The target is an RT0821/Lpp0805 family surface protein from Rhizobium.

Target sequence: MGTGFGLSDNVDAGLTTQSTPAAQRKPVDSDETTIRNAVSSADLGRLKGDPLPWANTDTGSAGVVTGITQTQAGEVTCRDFTTTSHSFRGISKYRGTTCLTSSGEWKIVSFAKQD

Starting binder sequence: MKYRFRVSKPGGAELDLEANNFKKAFMTMVFVLGAFAGDEEVIDIEYKLLAELDDKDFDDDDEEELEEEFKEALEELKEIAEENKITIVFERID

In silico complex, binder last:
Amino acid sequence: MGTGFGLSDNVDAGLTTQSTPAAQRKPVDSDETTIRNAVSSADLGRLKGDPLPWANTDTGSAGVVTGITQTQAGEVTCRDFTTTSHSFRGISKYRGTTCLTSSGEWKIVSFAKQD
Amino acid sequence: MKYRFRVSKPGGAELDLEANNFKKAFMTMVFVLGAFAGDEEVIDIEYKLLAELDDKDFDDDDEEELEEEFKEALEELKEIAEENKITIVFERID
């Protein structure tokens, strides 16, 4: 399965933002980052399975996150999700996982286009 | 100029965003509507609007012309959204 659309070139661990805040104070957010923020901030009890919309006006893309499943393995909390993506390139679907690190940060650990 | 749009479903999620020009705001709102509705008719309209927007000059000086040119499309989108139980708001803010 290929890479995400317009995201950085390494999905496995490449989502670690190594940039200094001063160099990237207002970066163009990737769609992957936008989606992660939507998934991590979702209140699953209130959402109750409804589609969770996201949009990235910097890239001109939008979609809905569906199927958020939270798992807990010891102290590690992860959310698995699927999302659509609509843009000038057409409509695509992605599957991903984001996990809460010990620092309190959510990080994408996988993000891949679905056929 | 700045534009604001909101796309929401009754009892569900809502998206409320701003963009710094008409094309970004309108284009993104259309994509949200298409994704939120999931209906083939809405998606067909989305692709028609993509083609029209792709042909347009991105010059910020012409935003009032773009507003007028796409005014009818916006009203049609509002009607289609309502048929899918979706409310959209699109407005210029300064």

Nothing here has been measured: the structures and the effects of mutations are all computed predictions.

Q: What happens with p.Leu15Glu and p.Lys24Arg? Leu15, on the binder's second strand, lies against target Pro53, Trp54 and Ala55, while Lys24, in its first helix, grazes target Thr57.

A: The pair is predicted to be tolerated, and the starting design remains the baseline, the best so far. Glu15 keeps leucine's contacts and hydrogen-bonds to the target's Trp54 backbone. Arg24 rests on target Thr57 and bonds to the Asp58 backbone. Contacts lost by binder Met27 and Phe36 may offset these gains.

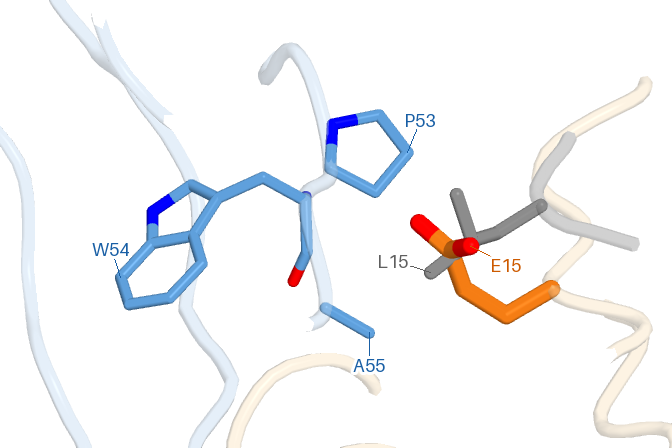
The site of p.Leu15Glu, with the old side chain gray, the new one orange, and target Pro53, Trp54 and Ala55 blue. Each close-up shows one of several predicted models, with close polar atoms joined by dashes; a bond that most other predictions lack is treated as absent in the text.

Q: How do p.Phe31Ile and p.Leu50Ala fare? Phe31, in the first helix, covers target Gly60, His86 and Ser87; Leu50, in the second, meets target Phe88.

A: This design is inferior by the score and is dropped. It has no reliable placement on the target, so its contacts cannot be read. Both side chains shrink, which may remove support, but their effects cannot be separated.

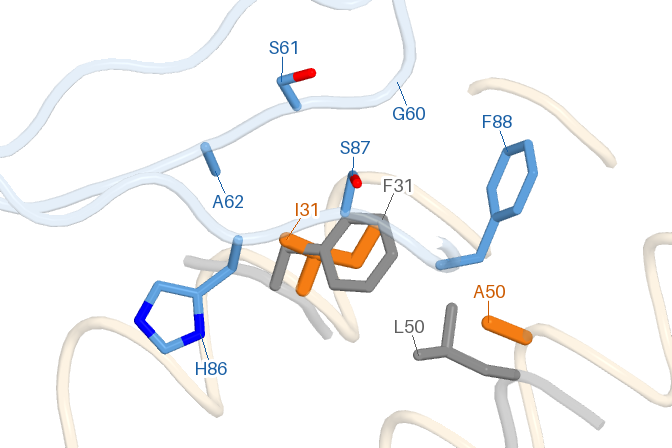
The mutations p.Phe31Ile and p.Leu50Ala near target Gly60, His86, Ser87 and Phe88.

Q: What about p.Lys24Glu with p.Ile43Met? Lys24 brushes target Thr57, and Ile43, in the second helix, sits against target His86 and Ile91.

A: The design is expected to be a weaker binder, so the baseline stands. Glu24 still only brushes Thr57, and Met43 keeps Ile91 but loses His86. Either that loss or a new negative charge near target Asp58 could be responsible.

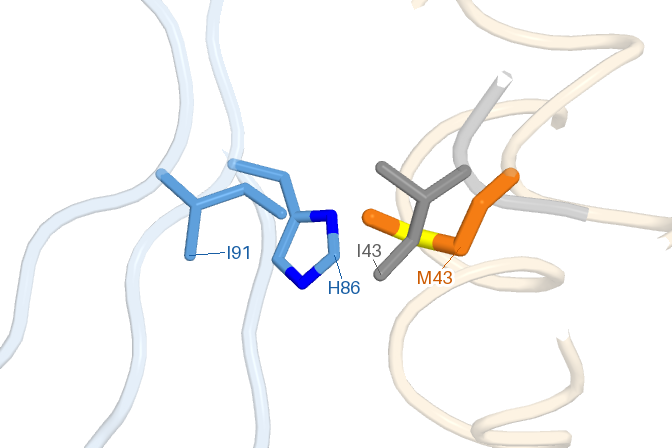
The mutation p.Ile43Met beside target His86 and Ile91.

Q: What follows from p.Glu46His and p.Leu50Ile, both in the second helix? Glu46 touches and hydrogen-bonds to target His86, and Leu50 leans on target Phe88.

A: Together they are predicted to be damaging and are discarded. The binder's position becomes uncertain. Histidine may fail to reproduce the hydrogen bond, or isoleucine, which branches close to the backbone, may suit the helix less well.

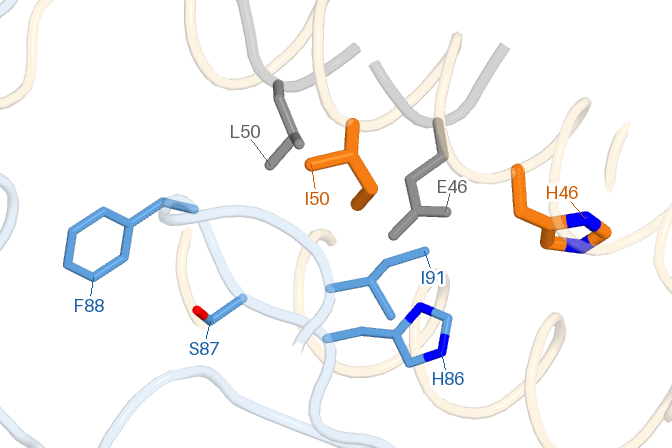
The mutations p.Glu46His and p.Leu50Ile near target His86, Phe88 and Ile91.

Q: What does p.Ile43Met do alone, replacing the isoleucine that contacts target His86 and Ile91?

A: It is inferior by the score and is not kept. Met43 scarcely reaches Ile91 and leaves His86, and binder Tyr47 also loses its contact with Ile91. Methionine apparently settles poorly here, so being hydrophobic is not enough.

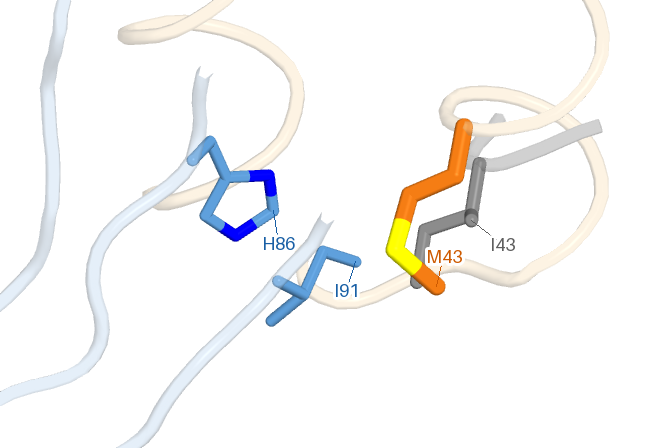
The single mutation p.Ile43Met with target His86 and Ile91.

Q: What is the effect of p.Tyr3Trp, on the first strand, where tyrosine makes no lasting contact with the target?

A: This design is expected to be a stronger binder and becomes the baseline. Trp3 also stays clear of the target. Elsewhere, binder Glu18 gains a backbone hydrogen bond to target Thr57 and binder Phe31 reaches target Phe88, while some other contacts lapse. The Glu18 bond also appears in rejected designs, so the contacts offer no clear explanation; the larger ring may act through the binder's own fold.

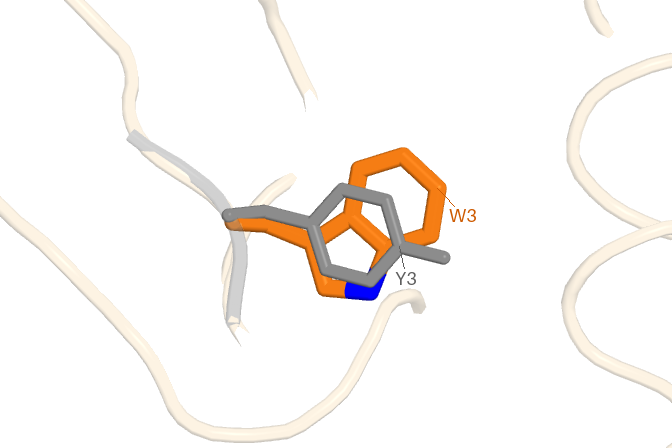
The mutation p.Tyr3Trp, with the old binder laid onto the new pose and no target residue close enough to draw.

Q: How does the baseline respond to p.Glu14Val and p.Phe31Asn? Glu14, on the second strand, has no steady partner, whereas Phe31 now spans target Gly60, His86, Ser87 and Phe88.

A: The pair is predicted to be advantageous, and both mutations are carried forward. Val14 just grazes target Pro53. Asn31 stays against His86 and hydrogen-bonds to the backbones of Gly60 and His86, while binder Met27 and Thr28 settle onto Gly60. Glycine leaves its backbone accessible, which plausibly suits a short amide, though this design cannot divide the credit between the mutations.

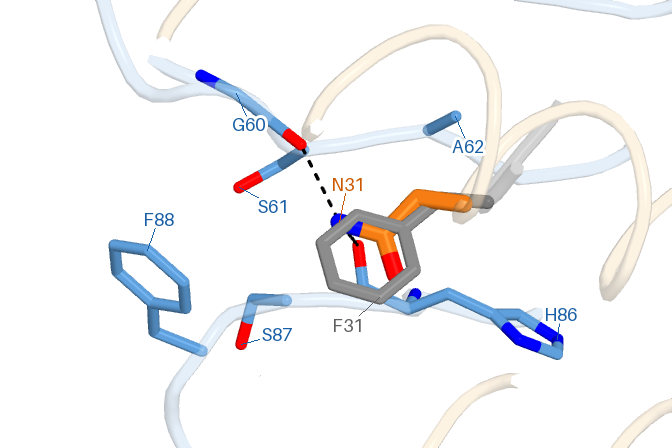
The mutation p.Phe31Asn among target Gly60, His86, Ser87 and Phe88.

Q: What comes of p.Met27Trp and p.Val32Tyr in the first helix? Met27 lies on target Gly60, and Val32 on target Ala62.

A: A much weaker binder is expected, and the design is dropped. Both rings keep the old contacts, with Trp27 adding target Phe88 and Tyr32 adding target Pro53. However, binder Leu15 loses Pro53 and Trp54, and binder Phe36 loses Pro53. The added bulk probably displaces neighbors that were already well placed.

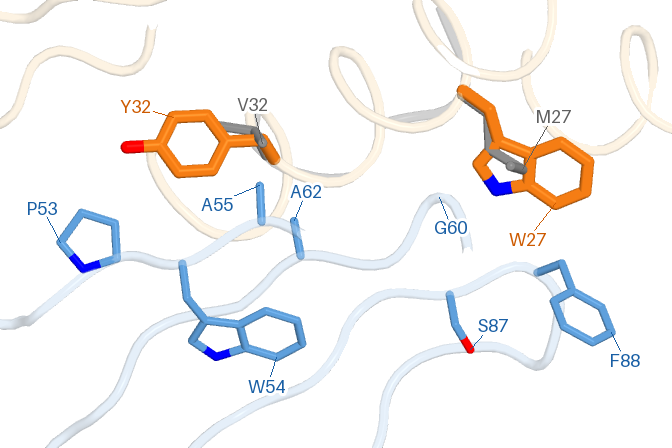
The mutations p.Val32Tyr and p.Met27Trp near target Pro53, Gly60, Ala62 and Phe88.

Q: What about p.Thr28Leu with p.Ile43Val? Thr28, in the first helix, contacts target Thr57 and Gly60; Ile43 now rests on target Ile91 alone.

A: The design is far inferior by the score, leaving the baseline unchanged. Leu28 keeps both partners, but the shorter Val43 hardly reaches Ile91. Binder Phe5 and Ala19 come off target Thr57, and Leu15 comes off target Trp54. Leucine may wedge the binder's strands away, although valine could share the blame.

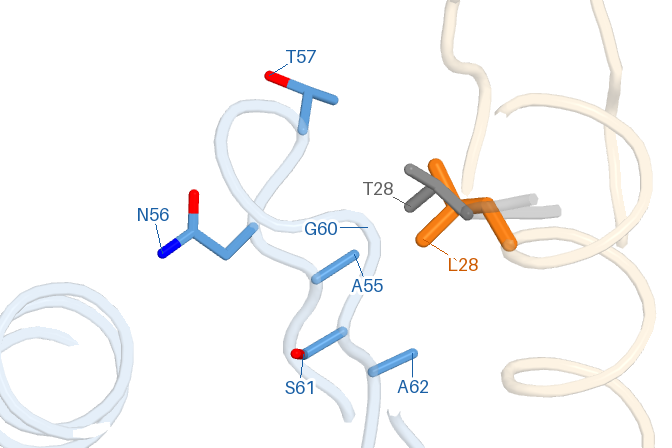
The mutation p.Thr28Leu beside target Thr57 and Gly60.

Q: How does p.Ala19His fare, at a second-strand position where alanine sits against target Thr57?

A: It is predicted to be damaging and is set aside. His19 touches the same threonine, so the contacts do not explain the decline. A ring may simply fit less comfortably than a methyl group.

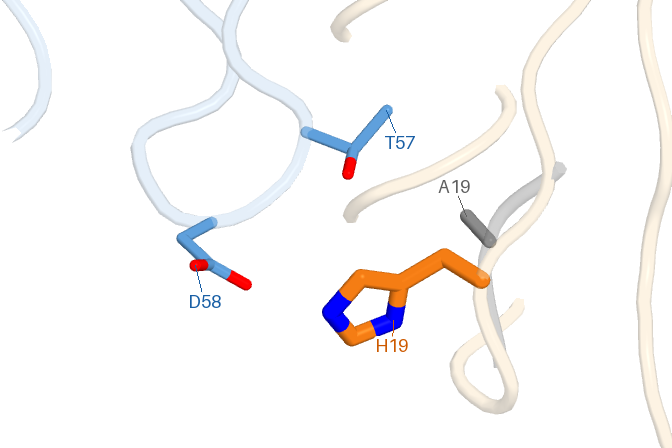
The mutation p.Ala19His next to target Thr57 and Asp58.

Q: What happens with p.Asn31Ile? Asn31 lies against target His86 and hydrogen-bonds to the backbones of that residue and Gly60.

A: The mutation is predicted to be severely damaging, so asparagine stays. No dependable binding position emerges. Isoleucine is similar in size, but its side chain cannot form hydrogen bonds, and it lacks the broad ring that phenylalanine laid over this patch. That may explain why it substitutes for neither.

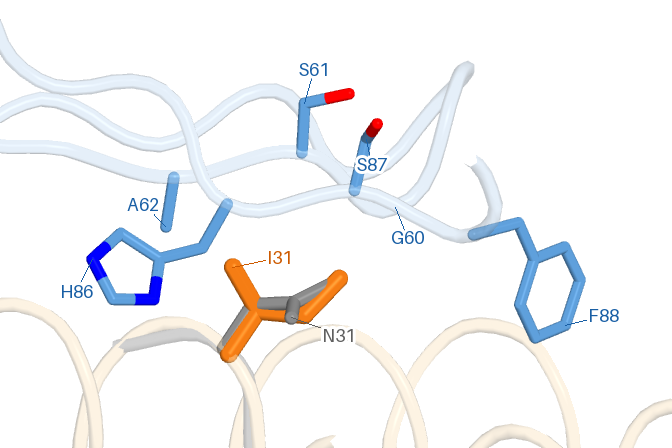
The p.Asn31Ile variant laid onto the earlier design's pose, near target Gly60, His86 and Ser87.

Q: What does p.Lys24Glu do alone, where lysine lightly touches target Thr57 and Asp58?

A: A weaker binder is expected, and Lys24 is retained. Glu24 brushes Thr57 but no longer Asp58. Repulsion between the acidic side chains is a reasonable inference, consistent with the earlier tolerance of a design containing arginine here.

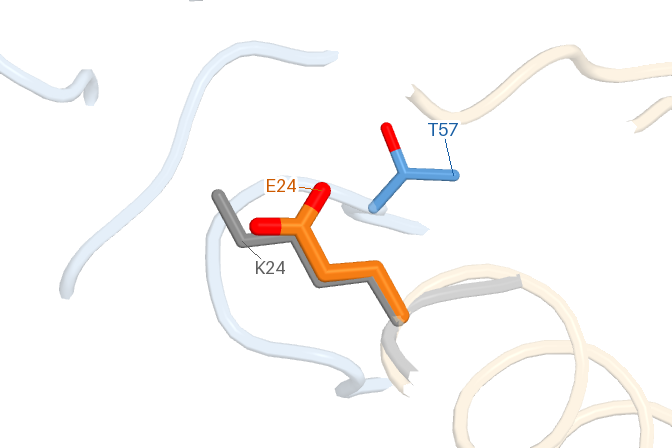
The mutation p.Lys24Glu by target Thr57, with the old binder laid onto the new pose.

Q: What is the effect of p.Phe5Ala and p.Tyr47Met? Phe5, on the first strand, meets target Thr57, and Tyr47, in the second helix, covers target Gly90 and Ile91.

A: By the score this design is greatly inferior, and it is discarded. Ala5 has no lasting target contact, and Met47 keeps only Ile91. Removing the rings probably thins the packing at both sites and may loosen the binder's core, but neither mutation is tested alone.

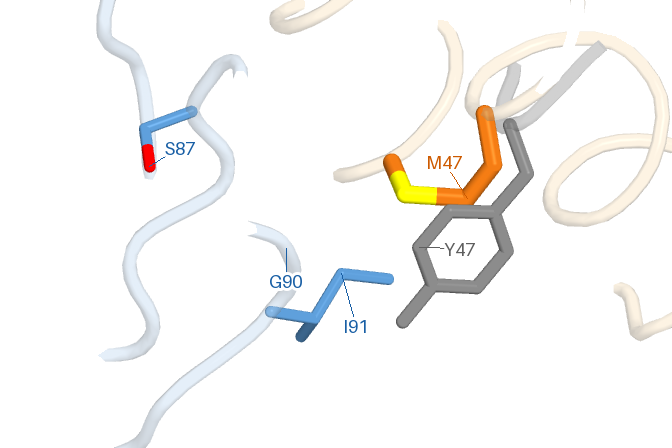
The mutation p.Tyr47Met near target Ser87, Gly90 and Ile91.

Q: What about p.Met1Ser, at the binder's amino terminus, where methionine has no steady contact with the target?

A: The design is superior by the score and becomes the baseline. Ser1 makes no steady contact either, and the interface gives no explanation for the gain.

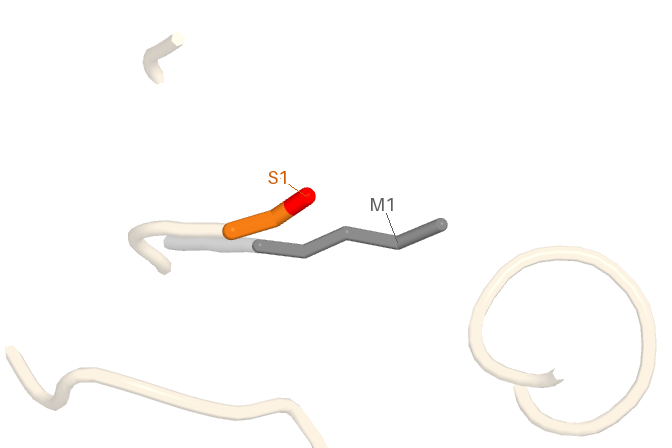
The mutation p.Met1Ser, with no target residue close enough to draw.

Q: How does p.Glu46Lys fare, reversing the charge of a residue that touches and hydrogen-bonds to target His86?

A: It is predicted to be tolerated, with no clear gain, so Glu46 stays. Lys46 packs less against His86 but still hydrogen-bonds to it. Histidine can donate or accept a hydrogen bond, which may be why long polar side chains of either charge serve.

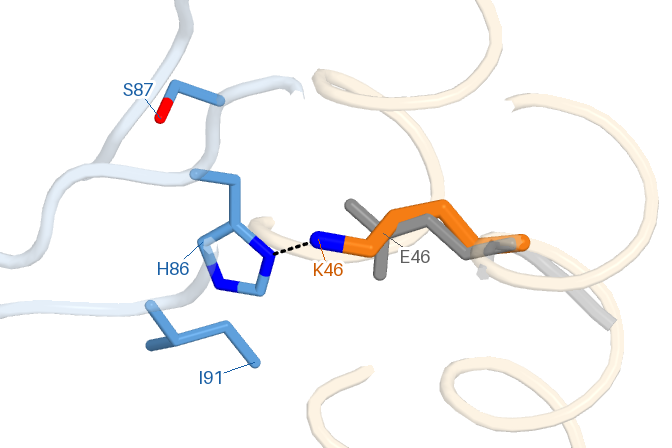
The mutation p.Glu46Lys near target His86, Ser87 and Ile91, with the old binder laid onto the new pose.

Q: What follows from p.Ala13Pro and p.Ile43Glu? Ala13, on the second strand, has no steady target contact in this baseline, and Ile43 rests on target Ile91.

A: This design is expected to be a stronger binder, and both mutations join the baseline. Pro13 lies against target Pro53 and Glu43 keeps the Ile91 contact, although binder Leu17 leaves target Ala55. Proline may add a rigid nonpolar surface, while glutamate may pack with its carbon stem and turn its charge toward water. Either could account for the gain.

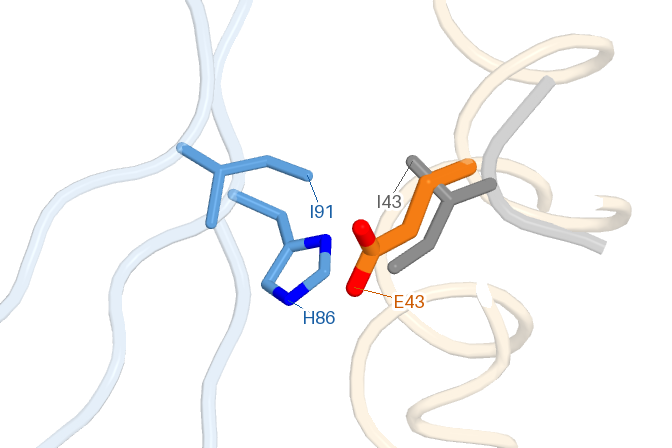
The mutation p.Ile43Glu beside target His86 and Ile91.

Q: What happens when p.Asp39Thr accompanies p.Glu46Lys? Asp39 sits in a loop without a steady target partner, and Glu46 touches and hydrogen-bonds to target His86.

A: The pair is predicted to be roughly neutral and is not adopted. Thr39 stays off the target. Lys46 trades His86 for a hydrogen bond to the target's Ser87 backbone and contact with Phe88. Binder Leu50 also reaches Phe88, while Met27 leaves target Gly60. The exchanges seem to balance.

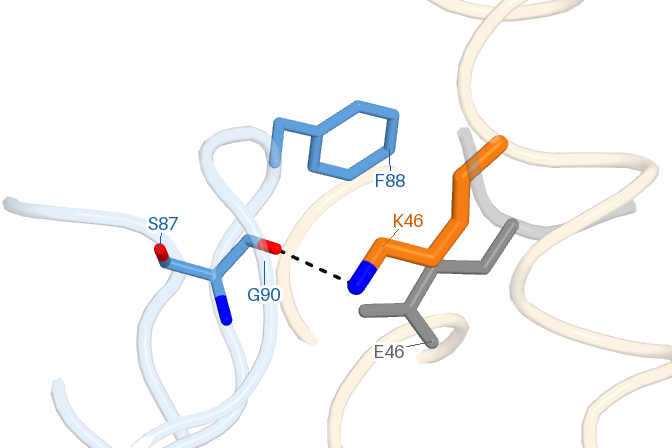
The mutation p.Glu46Lys near target Ser87, Phe88 and Gly90, with the old binder laid onto the new pose.

Q: What does p.Ala35Val do in the first helix, where alanine lies against target Gly63 and His86?

A: It is expected to make a far weaker binder and is rejected. Val35 keeps those contacts and adds target Ala62 and Val64, but binder Phe36 loses Val64. The helix seems to approach the target strand so closely that a branched side chain crowds it. Touching more residues need not mean a better fit.

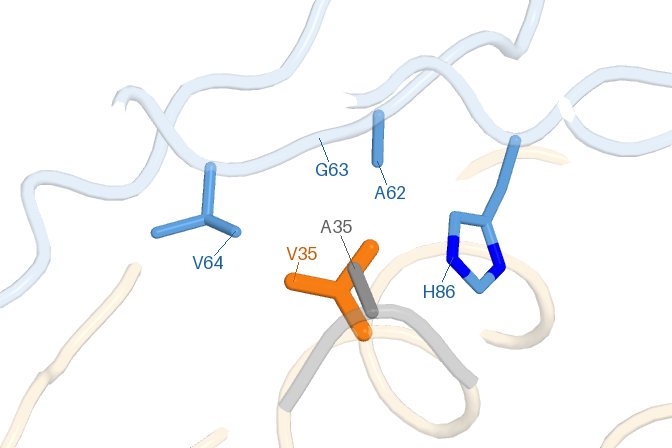
The mutation p.Ala35Val against target Ala62, Gly63, Val64 and His86.

Q: How do p.Asn31Gln and p.Ala35His fare? Asn31 now hydrogen-bonds to the target's Gly60 backbone and touches His86 and Ser87, while Ala35 meets target Gly63 and His86.

A: The combination is predicted to be highly damaging, and the baseline holds. The binder cannot be placed with confidence. Glutamine may overshoot the backbone that asparagine reaches, and histidine may crowd the site as valine seems to, but their shares are unknown.

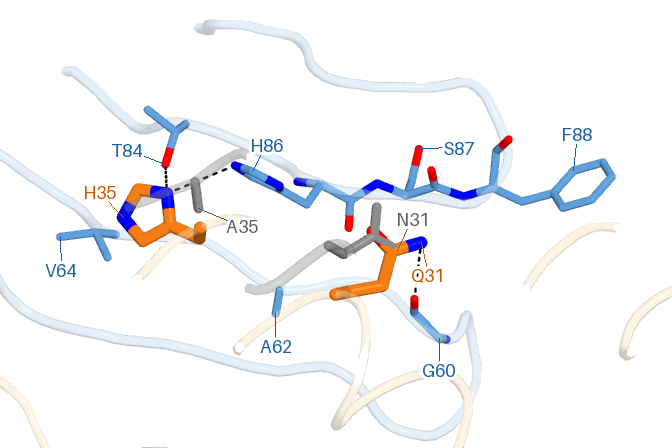
The mutations p.Asn31Gln and p.Ala35His near target Gly60, Ala62, Val64 and His86.

The best design overall carries p.Met1Ser, p.Tyr3Trp, p.Ala13Pro, p.Glu14Val, p.Phe31Asn and p.Ile43Glu. It is far superior to the starting design by the score, and its interface is predicted with confidence.

Final binder sequence: SKWRFRVSKPGGPVLDLEANNFKKAFMTMVNVLGAFAGDEEVEDIEYKLLAELDDKDFDDDDEEELEEEFKEALEELKEIAEENKITIVFERID

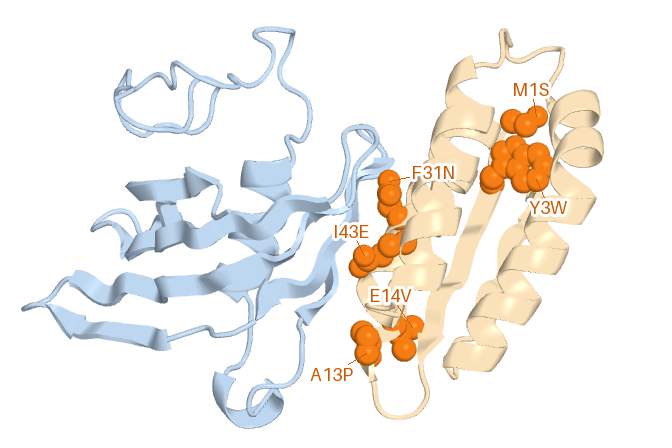
The whole final complex, with the target pale blue, the binder pale orange, and side chains that differ from the start as orange spheres.

The predictions favor a close fit from the binder's first helix: asparagine at position 31 to hydrogen-bond with the target's Gly60 backbone, and alanine at 35 against target Gly63 and His86. Binder Met27, Thr28 and Val32 complete this face, and designs that enlarge them fare poorly, though only paired mutations test this.

Along the target's stretch from Pro53 to Thr57, the favored design packs Pro13, Leu15 and Phe36 against Pro53, and Phe5, Leu17 and a small Ala19 against Thr57. Near target Asp58, binder position 24 does better with a positive side chain than a negative one. In the second helix, position 43 can meet target Ile91 with isoleucine or glutamate, and position 46 accepts glutamate or lysine near target His86. Binder Trp3 and Ser1 help without steadily touching the target.

The predictions argue against isoleucine at binder position 31, extra bulk at 19 or 35, glutamate at 24, methionine at 43, and removing the rings at 5 and 47 together.